# Design review: a minibinder against a bacterial globin-sensor domain-containing protein

Target, a bacterial globin-sensor domain-containing protein: MSSHIDESRLELDLGYRFSYLAGFIGFGEADVRAIHASAAALATRVRGLVDAVYEKLFSLDATKRHFLRRQHGYDGELPRDMGSLGVDHPMIRFRKQHLAMYLSRLVTQPYDARMVGYLDFVGKMHTPRAGNPELDVPLVQMNALMGFVSDALTATILDLGLDREAEVATLRAFNKLLWIQNDLITRHYQADPPGPESPRAEGRGRVVAMTN

Starting minibinder: GLDFDEMYEKVFNMLFDAGITDLELIKKLNRIRMKYNYDPDYTDDELIEMLEELLEEVEEVANS

Predicted complex (target, then binder):
């Protein structure tokens, strides 16, 4: 006998969606405690991780181009063009602080409704759905970045000097967590859900909900 | 004033900007966060006071 999942709530209720993902994957209190137990050691590596991410993003024109626009909350001068944009520009230092804060929150905060909302907003903010039509990072680039970050975190955890039990628990917890974060990014790239009354209508297009 | 999360993040940002990757200060900050997360016997005001004291210590290290 299988448990019931209300599939419409997966798309409409973020808390329900998070509970589904966490329950399915097996991300729970023990995983959160393992992450929290490793947080101080991980915090010593945050600067290096942030720098590695920006070095990678700036190594390719396709990703670097996103950093010519004003970061929310930054009041200084913008970079003029790709050639004048470097990792030491004041706006990039400001952006590095925001990434460092994301990593800090990821490893230290309780995973309550506010944190879940934050993780979802992190995903949404890379797309026009957050309200800025100029901010449209292609999905392939988000997937690449998540893979890079996942591998960098794995390498970092393996280098922390944790005892074996803590190391394994931390690696497993982050693997589960990053799959949840990946969903809370990629869901913002999905087309709007079809209406309840048009289950097999994808081929005809969705011009108006009047079909039902 | 700042609430717990705002004060926590102020200390974290100063450590990050100063490039402090070592040790006692990071562990002190983390212990305060874990008390907030897990220890109901501490009030927000007590934990914020601990953060204010830690901020002063971080400022001294950052300026030395």
């Amino acid at each position: 006998m299988s448990s019931h999942i209300d599939e419409s709530r997966l798309e409409l209720d973020l808390g329900y969606r998070f509970s589904y993902l966490a329950g399915f994957i097996g991300f729970g209190e023990a995983d959160v405690r393992a992450i929290h137990a490793s947080a101080a050691a991980l915090a010593t590596r945050v600067r290096g991780l942030v720098d590695a991410v920006y070095e990678k993003l700036f190594s390719l024109d396709a990703t670097k181009r996103h950093f010519l626009r004003r970061q929310h909350g930054y009041d200084g001068e913008l970079p003029r063009d790709m050639g004048s944009l470097g990792v030491d520009h004041p706006m990039i230092r400001f952006r590095k602080q925001h990434l460092a804060m994301y990593l800090s929150r990821l490893v230290t905060q309780p995973y309550d409704a506010r944190m879940v909302g934050y993780l979802d907003f992190v995903g949404k903010m890379h797309t026009p759905r957050a309200g800025n039509p100029e901010l449209d990072v292609p999905l392939v680039q988000m997937n690449a970045l998540m893979g890079f970050v996942s591998d960098a975190l794995t390498a970092t955890i393996l280098d922390l000097g944790l005892d074996r039990e803590a190391e394994v628990a931390t690696l497993r917890a982050f693997n589960k967590l990053l799959w949840i974060q990946n969903d809370l990014i990629t869901r913002h790239y999905q087309a709007d859900p079809p209406g309840p009354e048009s289950p097999r209508a994808e081929g005809r297009g969705r011009v108006v909900a009047m079909t039902n | 004033g700042l609430d717990f999360d705002e004060m926590y993040e102020k200390v974290f940002n100063m450590l990050f900007d100063a490039g402090i990757t070592d040790l006692e200060l990071i562990k002190k900050l983390n212990r305060i966060r874990m008390k907030y997360n897990y220890d109901p016997d501490y009030t927000d005001d007590e934990l914020i006071e601990m953060l204010e004291e830690l901020l002063e210590e971080v400022e001294e290290v950052a300026n030395s």

Every gain, loss and unchanged result described here, like every structure, was estimated by computation and not measured.

## Binder helix 2 and the target's alanine patch

N30V, in the binder's second helix, was predicted to bind more tightly than the starting design. The asparagine had rested against target A40, while the valine also reached target A39 and T108. A small hydrophobic side chain probably suited these methyl-bearing neighbours better than a polar amide. Nearby, binder L23 met target T44 and binder K27 met target A40, although binder F16 lost target V46 and binder I26 lost target A40. This mutant became the parent sequence.

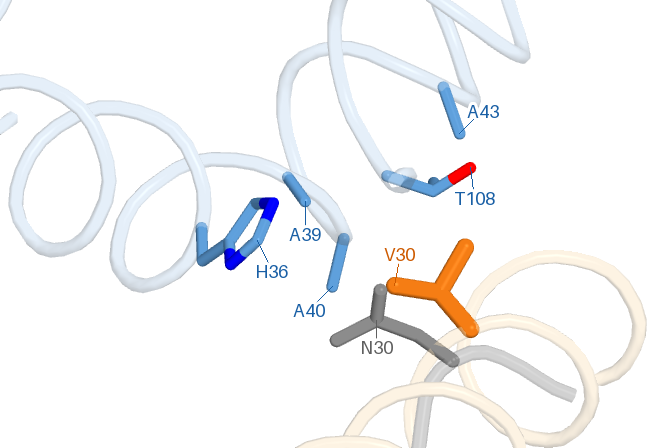
N30V beside target H36, A39, A40, A43 and T108, with the old side chain in gray, the new one in orange and target residues in blue. Here and below, any dashes link polar atoms that lie close in one sampled model; some don't hold up in repeat predictions, and the text doesn't count them.

With K27A, predicted affinity decreased sharply. The lysine had lain against target A40 and T44, and the alanine mutant could not be placed on the target with confidence. Without a dependable structure, the loss could not be traced to those particular contacts. The parent sequence kept K27.

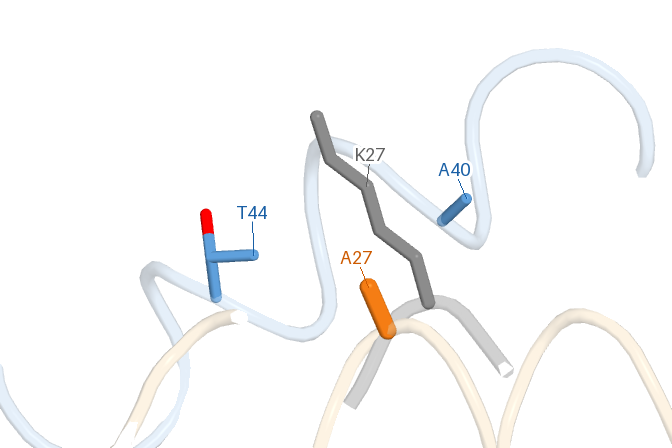
K27A with target A40 and T44.

## Binder helix 1 and the target helix around Q97

N13L was expected to enhance affinity and was carried forward alongside N30V. Both side chains at this helix 1 position leaned on target Q97. Leucine favors helices more than asparagine does and may have covered the glutamine's methylene groups better. The surroundings also shifted: binder F12 exchanged target M101 for V46, binder R33 picked up target Q109, and binder K27 eased away from target A40.

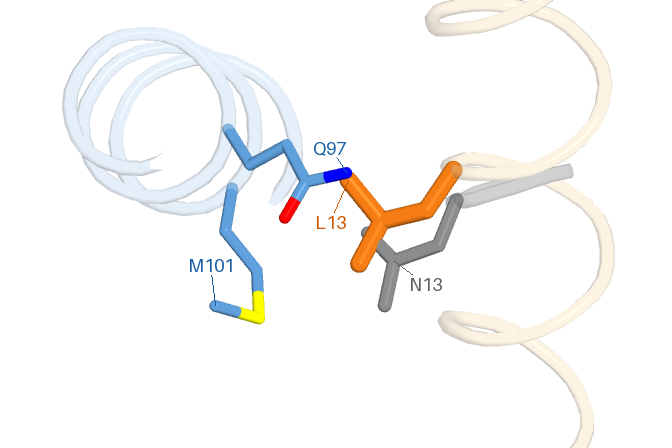
N13L with target Q97 and M101.

The modelled interface deteriorated severely with F16A. The phenylalanine had sat between two target helices, touching R47 and V50 on one and K96, Q97 and A100 on the other, with a backbone hydrogen bond to R47. Alanine held no lasting contact, presumably because a methyl group could not fill the ring's space. A new backbone hydrogen bond between binder G19 and target R47 did not compensate, and the mutation was dropped.

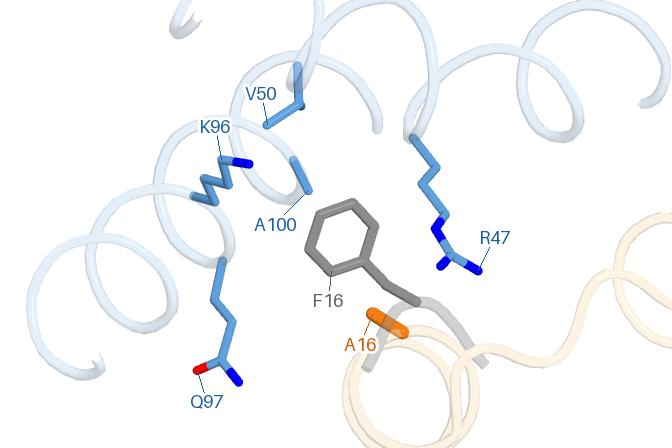
F16A among target R47, V50, K96, Q97 and A100.

F16P, at the same position, was predicted to bind more weakly than the parent sequence. Proline retained none of the phenylalanine's contacts, and both the hydrogen bond from binder D17 to target Q97 and the contact of binder F12 with target V46 disappeared. The missing aromatic ring was again the likely cause, though the contacts did not explain why proline cost less than alanine. F16 stayed.

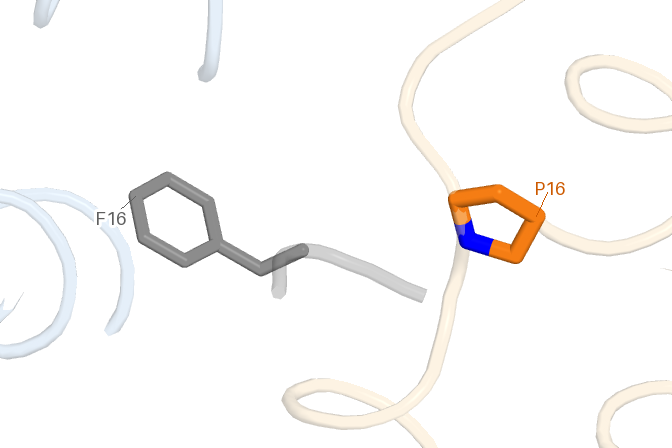
F16P, with the old binder laid onto the new pose and no target residue near enough to be drawn.

D17P was expected to reduce affinity and was set aside. The aspartate had both touched target Q97 and hydrogen-bonded to it, whereas proline could only touch it. Binder L13 also lost target Q97, and binder F16 lost target V50. The missing hydrogen bond, a distortion of helix 1 by proline, or both could have been responsible.

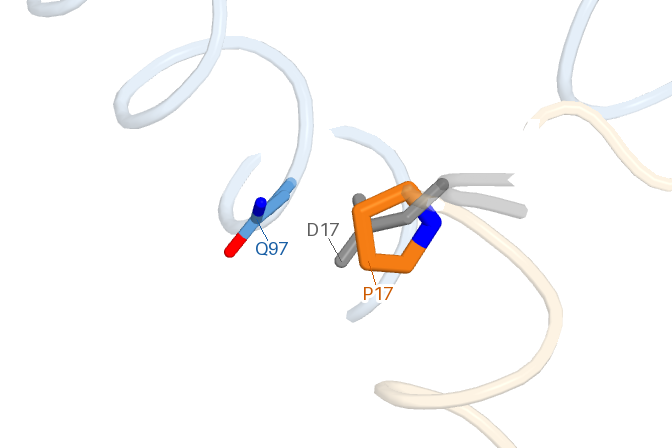
D17P next to target Q97.

Predicted affinity decreased with Y8I, so the parent sequence kept its tyrosine. That residue had only grazed target S104 and T108, and the shorter isoleucine made no persistent contact. Such light contacts explained the result poorly, although the ring may have helped to cover the edge of the interface.

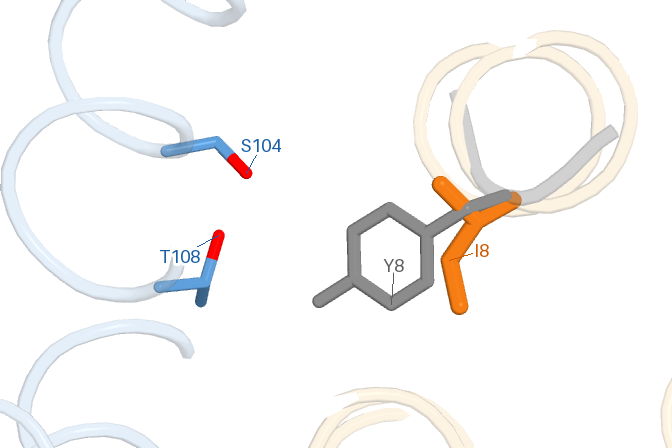
Y8I with target S104 and T108.

The E9Q mutant was predicted to bind far more weakly and was discarded. The glutamate in helix 1 had lain against target M101 and formed a salt bridge with target R105; with glutamine, no reliable binding arrangement emerged. Because the two side chains are nearly the same size, the result pointed to the negative charge opposite R105 as the important feature.

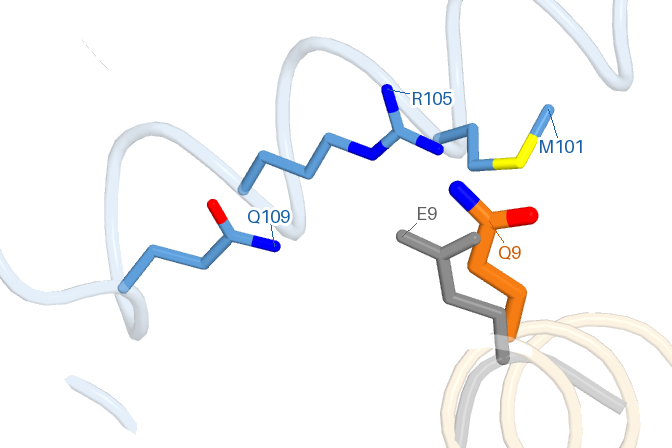
E9Q laid onto the earlier design's pose, with target M101, R105 and Q109.

## Binder helix 2 and the loop leading into it

K27E was expected to reduce affinity greatly and was not retained. In this parent sequence the lysine only brushed target A40, yet the glutamate left the binder's position uncertain. A carboxylate may have been unwelcome beside the target's alanines, but the lysine's faint contact could not by itself account for so large an effect.

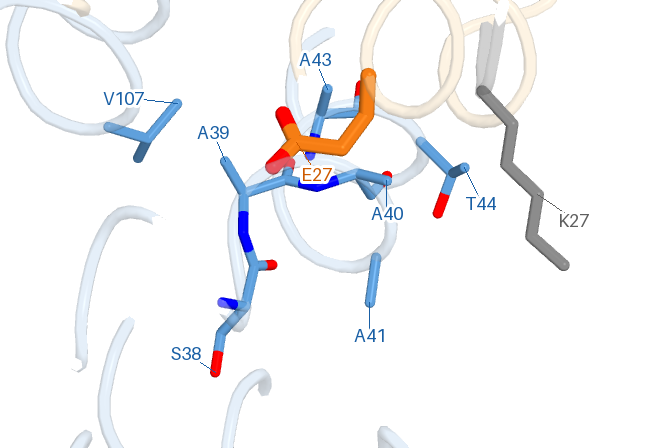
K27E laid onto the earlier design's pose, with target residues including A39, A40, A41, A43 and T44.

G19D left predicted affinity essentially unchanged. In the loop between the binder's first two helices, glycine and aspartate alike just skimmed target R47. The added negative charge formed no salt bridge with that arginine, which may be why it brought no benefit. The glycine was kept.

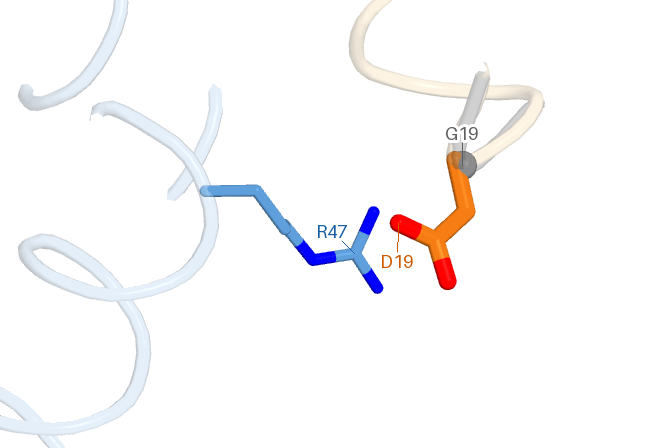
G19D near target R47.

The modelled interface improved with I26F, which joined N30V + N13L in the parent sequence. The phenylalanine in helix 2 lay against target A43 and T44, just as the isoleucine had, and binder L23 gained a contact with target A40. The broader ring plausibly covered these small side chains more fully, and it may have adjusted how the start of the helix sat on the target.

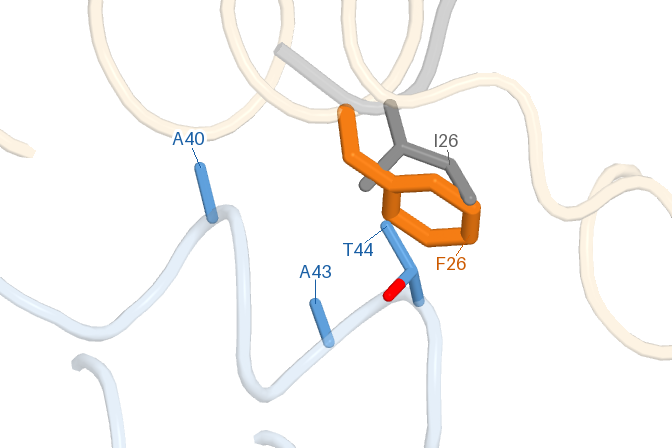
I26F with target A40, A43 and T44.

## The binder's N-terminal end and both contact helices

D3T was predicted to bind about as tightly as the parent sequence and was not adopted. Neither residue at this position in the N-terminal loop engaged the target consistently. Binder D17 gained a backbone hydrogen bond with target R47 and binder L23 reached target A41, but these additions brought no evident advantage.

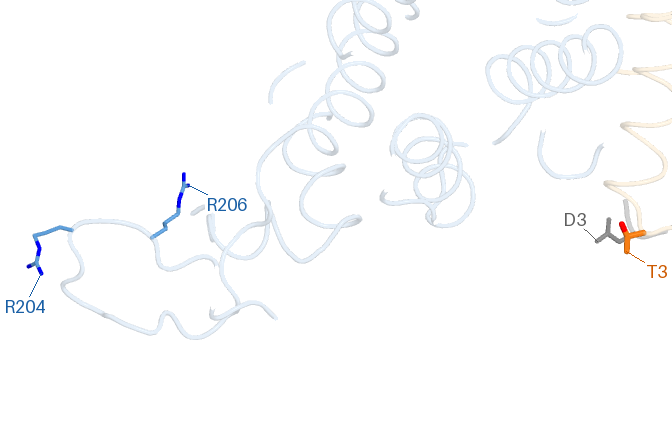
D3T with target R204 and R206.

Predicted affinity held steady with K27S, and the lysine remained. It had rested on target A40 in this parent sequence, whereas serine made only glancing contact. Neither a long side chain nor a positive charge therefore seemed essential here. The contacts did not explain why serine was tolerated when alanine and glutamate were not, although those mutations had been made in earlier parent sequences that lacked F26.

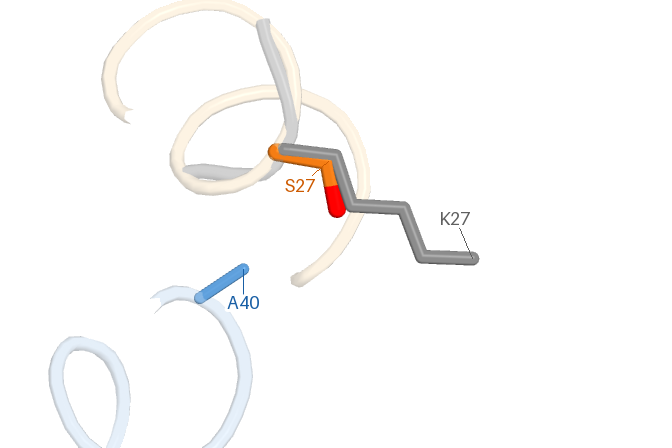
K27S beside target A40.

V30I made no appreciable difference to the quality of the modelled interface. Isoleucine sat against target A39 and A40 as valine had, suggesting that the smaller hydrophobic residue already covered this patch adequately. Elsewhere, binder Y8 formed a hydrogen bond to target S104 and binder L23 touched target A41, without a net gain. Valine was retained.

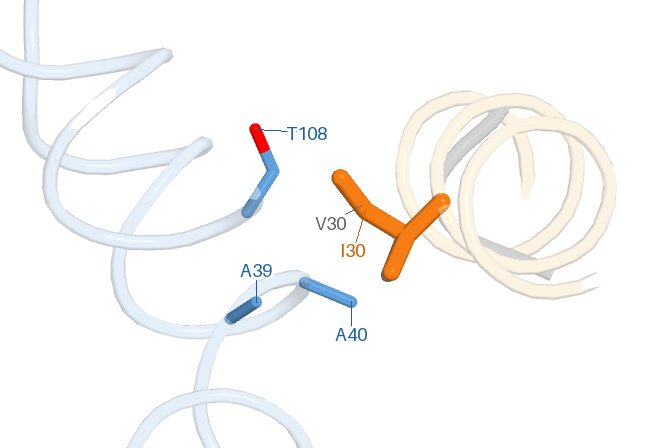
V30I with target A39, A40 and T108.

D17N was expected to leave affinity about the same, and the parent sequence kept its aspartate. The asparagine preserved the hydrogen bond from helix 1 to target Q97. Taken with the proline mutant, this suggested that hydrogen bonding or an undisturbed backbone mattered more at this position than negative charge.

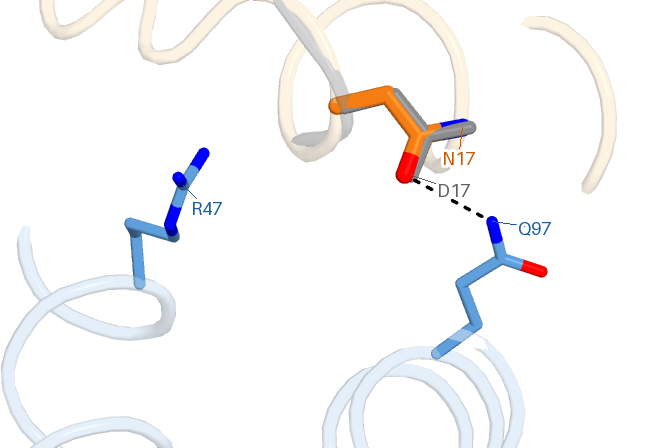
D17N with target R47 and Q97.

F16Q caused a large decrease in predicted affinity and was rejected. The phenylalanine had nestled among target V46, R47, V50, K96, Q97 and A100, with its backbone hydrogen bond to R47. Glutamine sustained none of this, and binder L23 also lost target T44. A flexible polar side chain apparently could not replace the ring's hydrophobic bulk, consistent with the alanine and proline mutants.

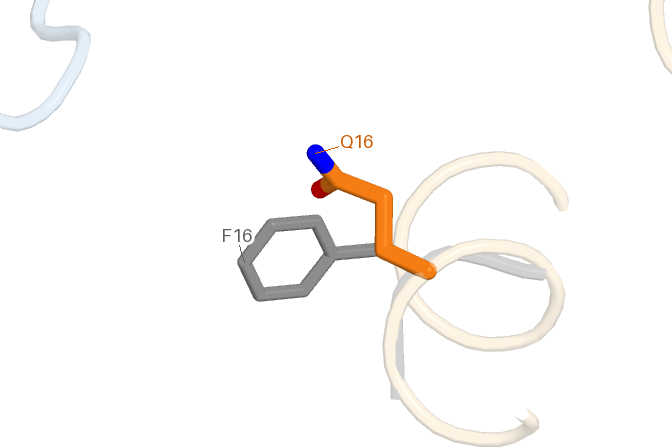
F16Q, with the old binder superimposed on the new pose and no target residue within drawing distance.

With D5S, predicted affinity stayed roughly level. The aspartate, early in helix 1, had only a marginal contact with target Q109, and serine had no regular partner. Binder D5 had formed a salt bridge with target R114 in the starting design, but that pairing was absent from this parent sequence, so there was probably little to lose. The mutation was not carried forward.

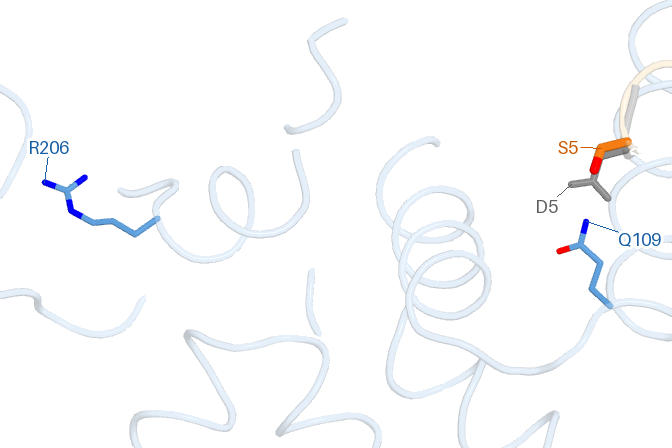
D5S with target Q109 and R206.

## The whole interface

The best design overall was N13L + I26F + N30V, which was predicted to bind far more tightly than the starting design, with a confidently modelled interface.

Its sequence: GLDFDEMYEKVFLMLFDAGITDLELFKKLVRIRMKYNYDPDYTDDELIEMLEELLEEVEEVANS

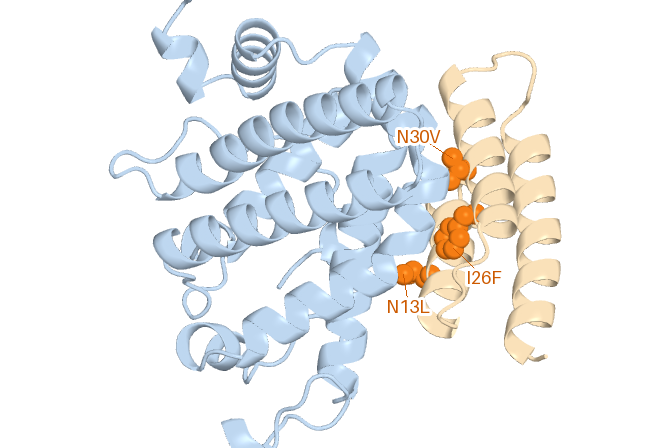
The final complex, with the target in pale blue, the binder in pale orange and the side chains that differ from the start as orange spheres.

## What this target wants from a binder

On binder helix 1, the predictions favored phenylalanine at position 16, lodged between the target helices bearing R47 and Q97, and a negatively charged glutamate at position 9, opposite target R105. Beside target Q97, they preferred leucine at binder position 13 and accepted either aspartate or asparagine as a hydrogen-bond partner at 17. Tyrosine was preferred to isoleucine at position 8 despite its light contact.

On binder helix 2, they favored hydrophobic cover for target A39, A40, A43 and T44, supplied by phenylalanine at position 26 and valine or isoleucine at 30. Binder F12, L23, R33, M34, N37 and Y38 also contacted the target, with N37 hydrogen-bonded to the backbone of target T108 and Y38 to target H36. These positions were never mutated, so their preferences remained unknown.

The predictions argued against small or polar replacements for binder F16, proline at 16 or 17, and removal of the charge at 9. Position 27 called for caution, since lysine and serine were acceptable while alanine and glutamate were very costly in earlier parent sequences. The mutations at peripheral positions 3, 5 and 19 made little difference. Each gain in predicted affinity came from a more hydrophobic or larger nonpolar side chain at a position that already touched the target.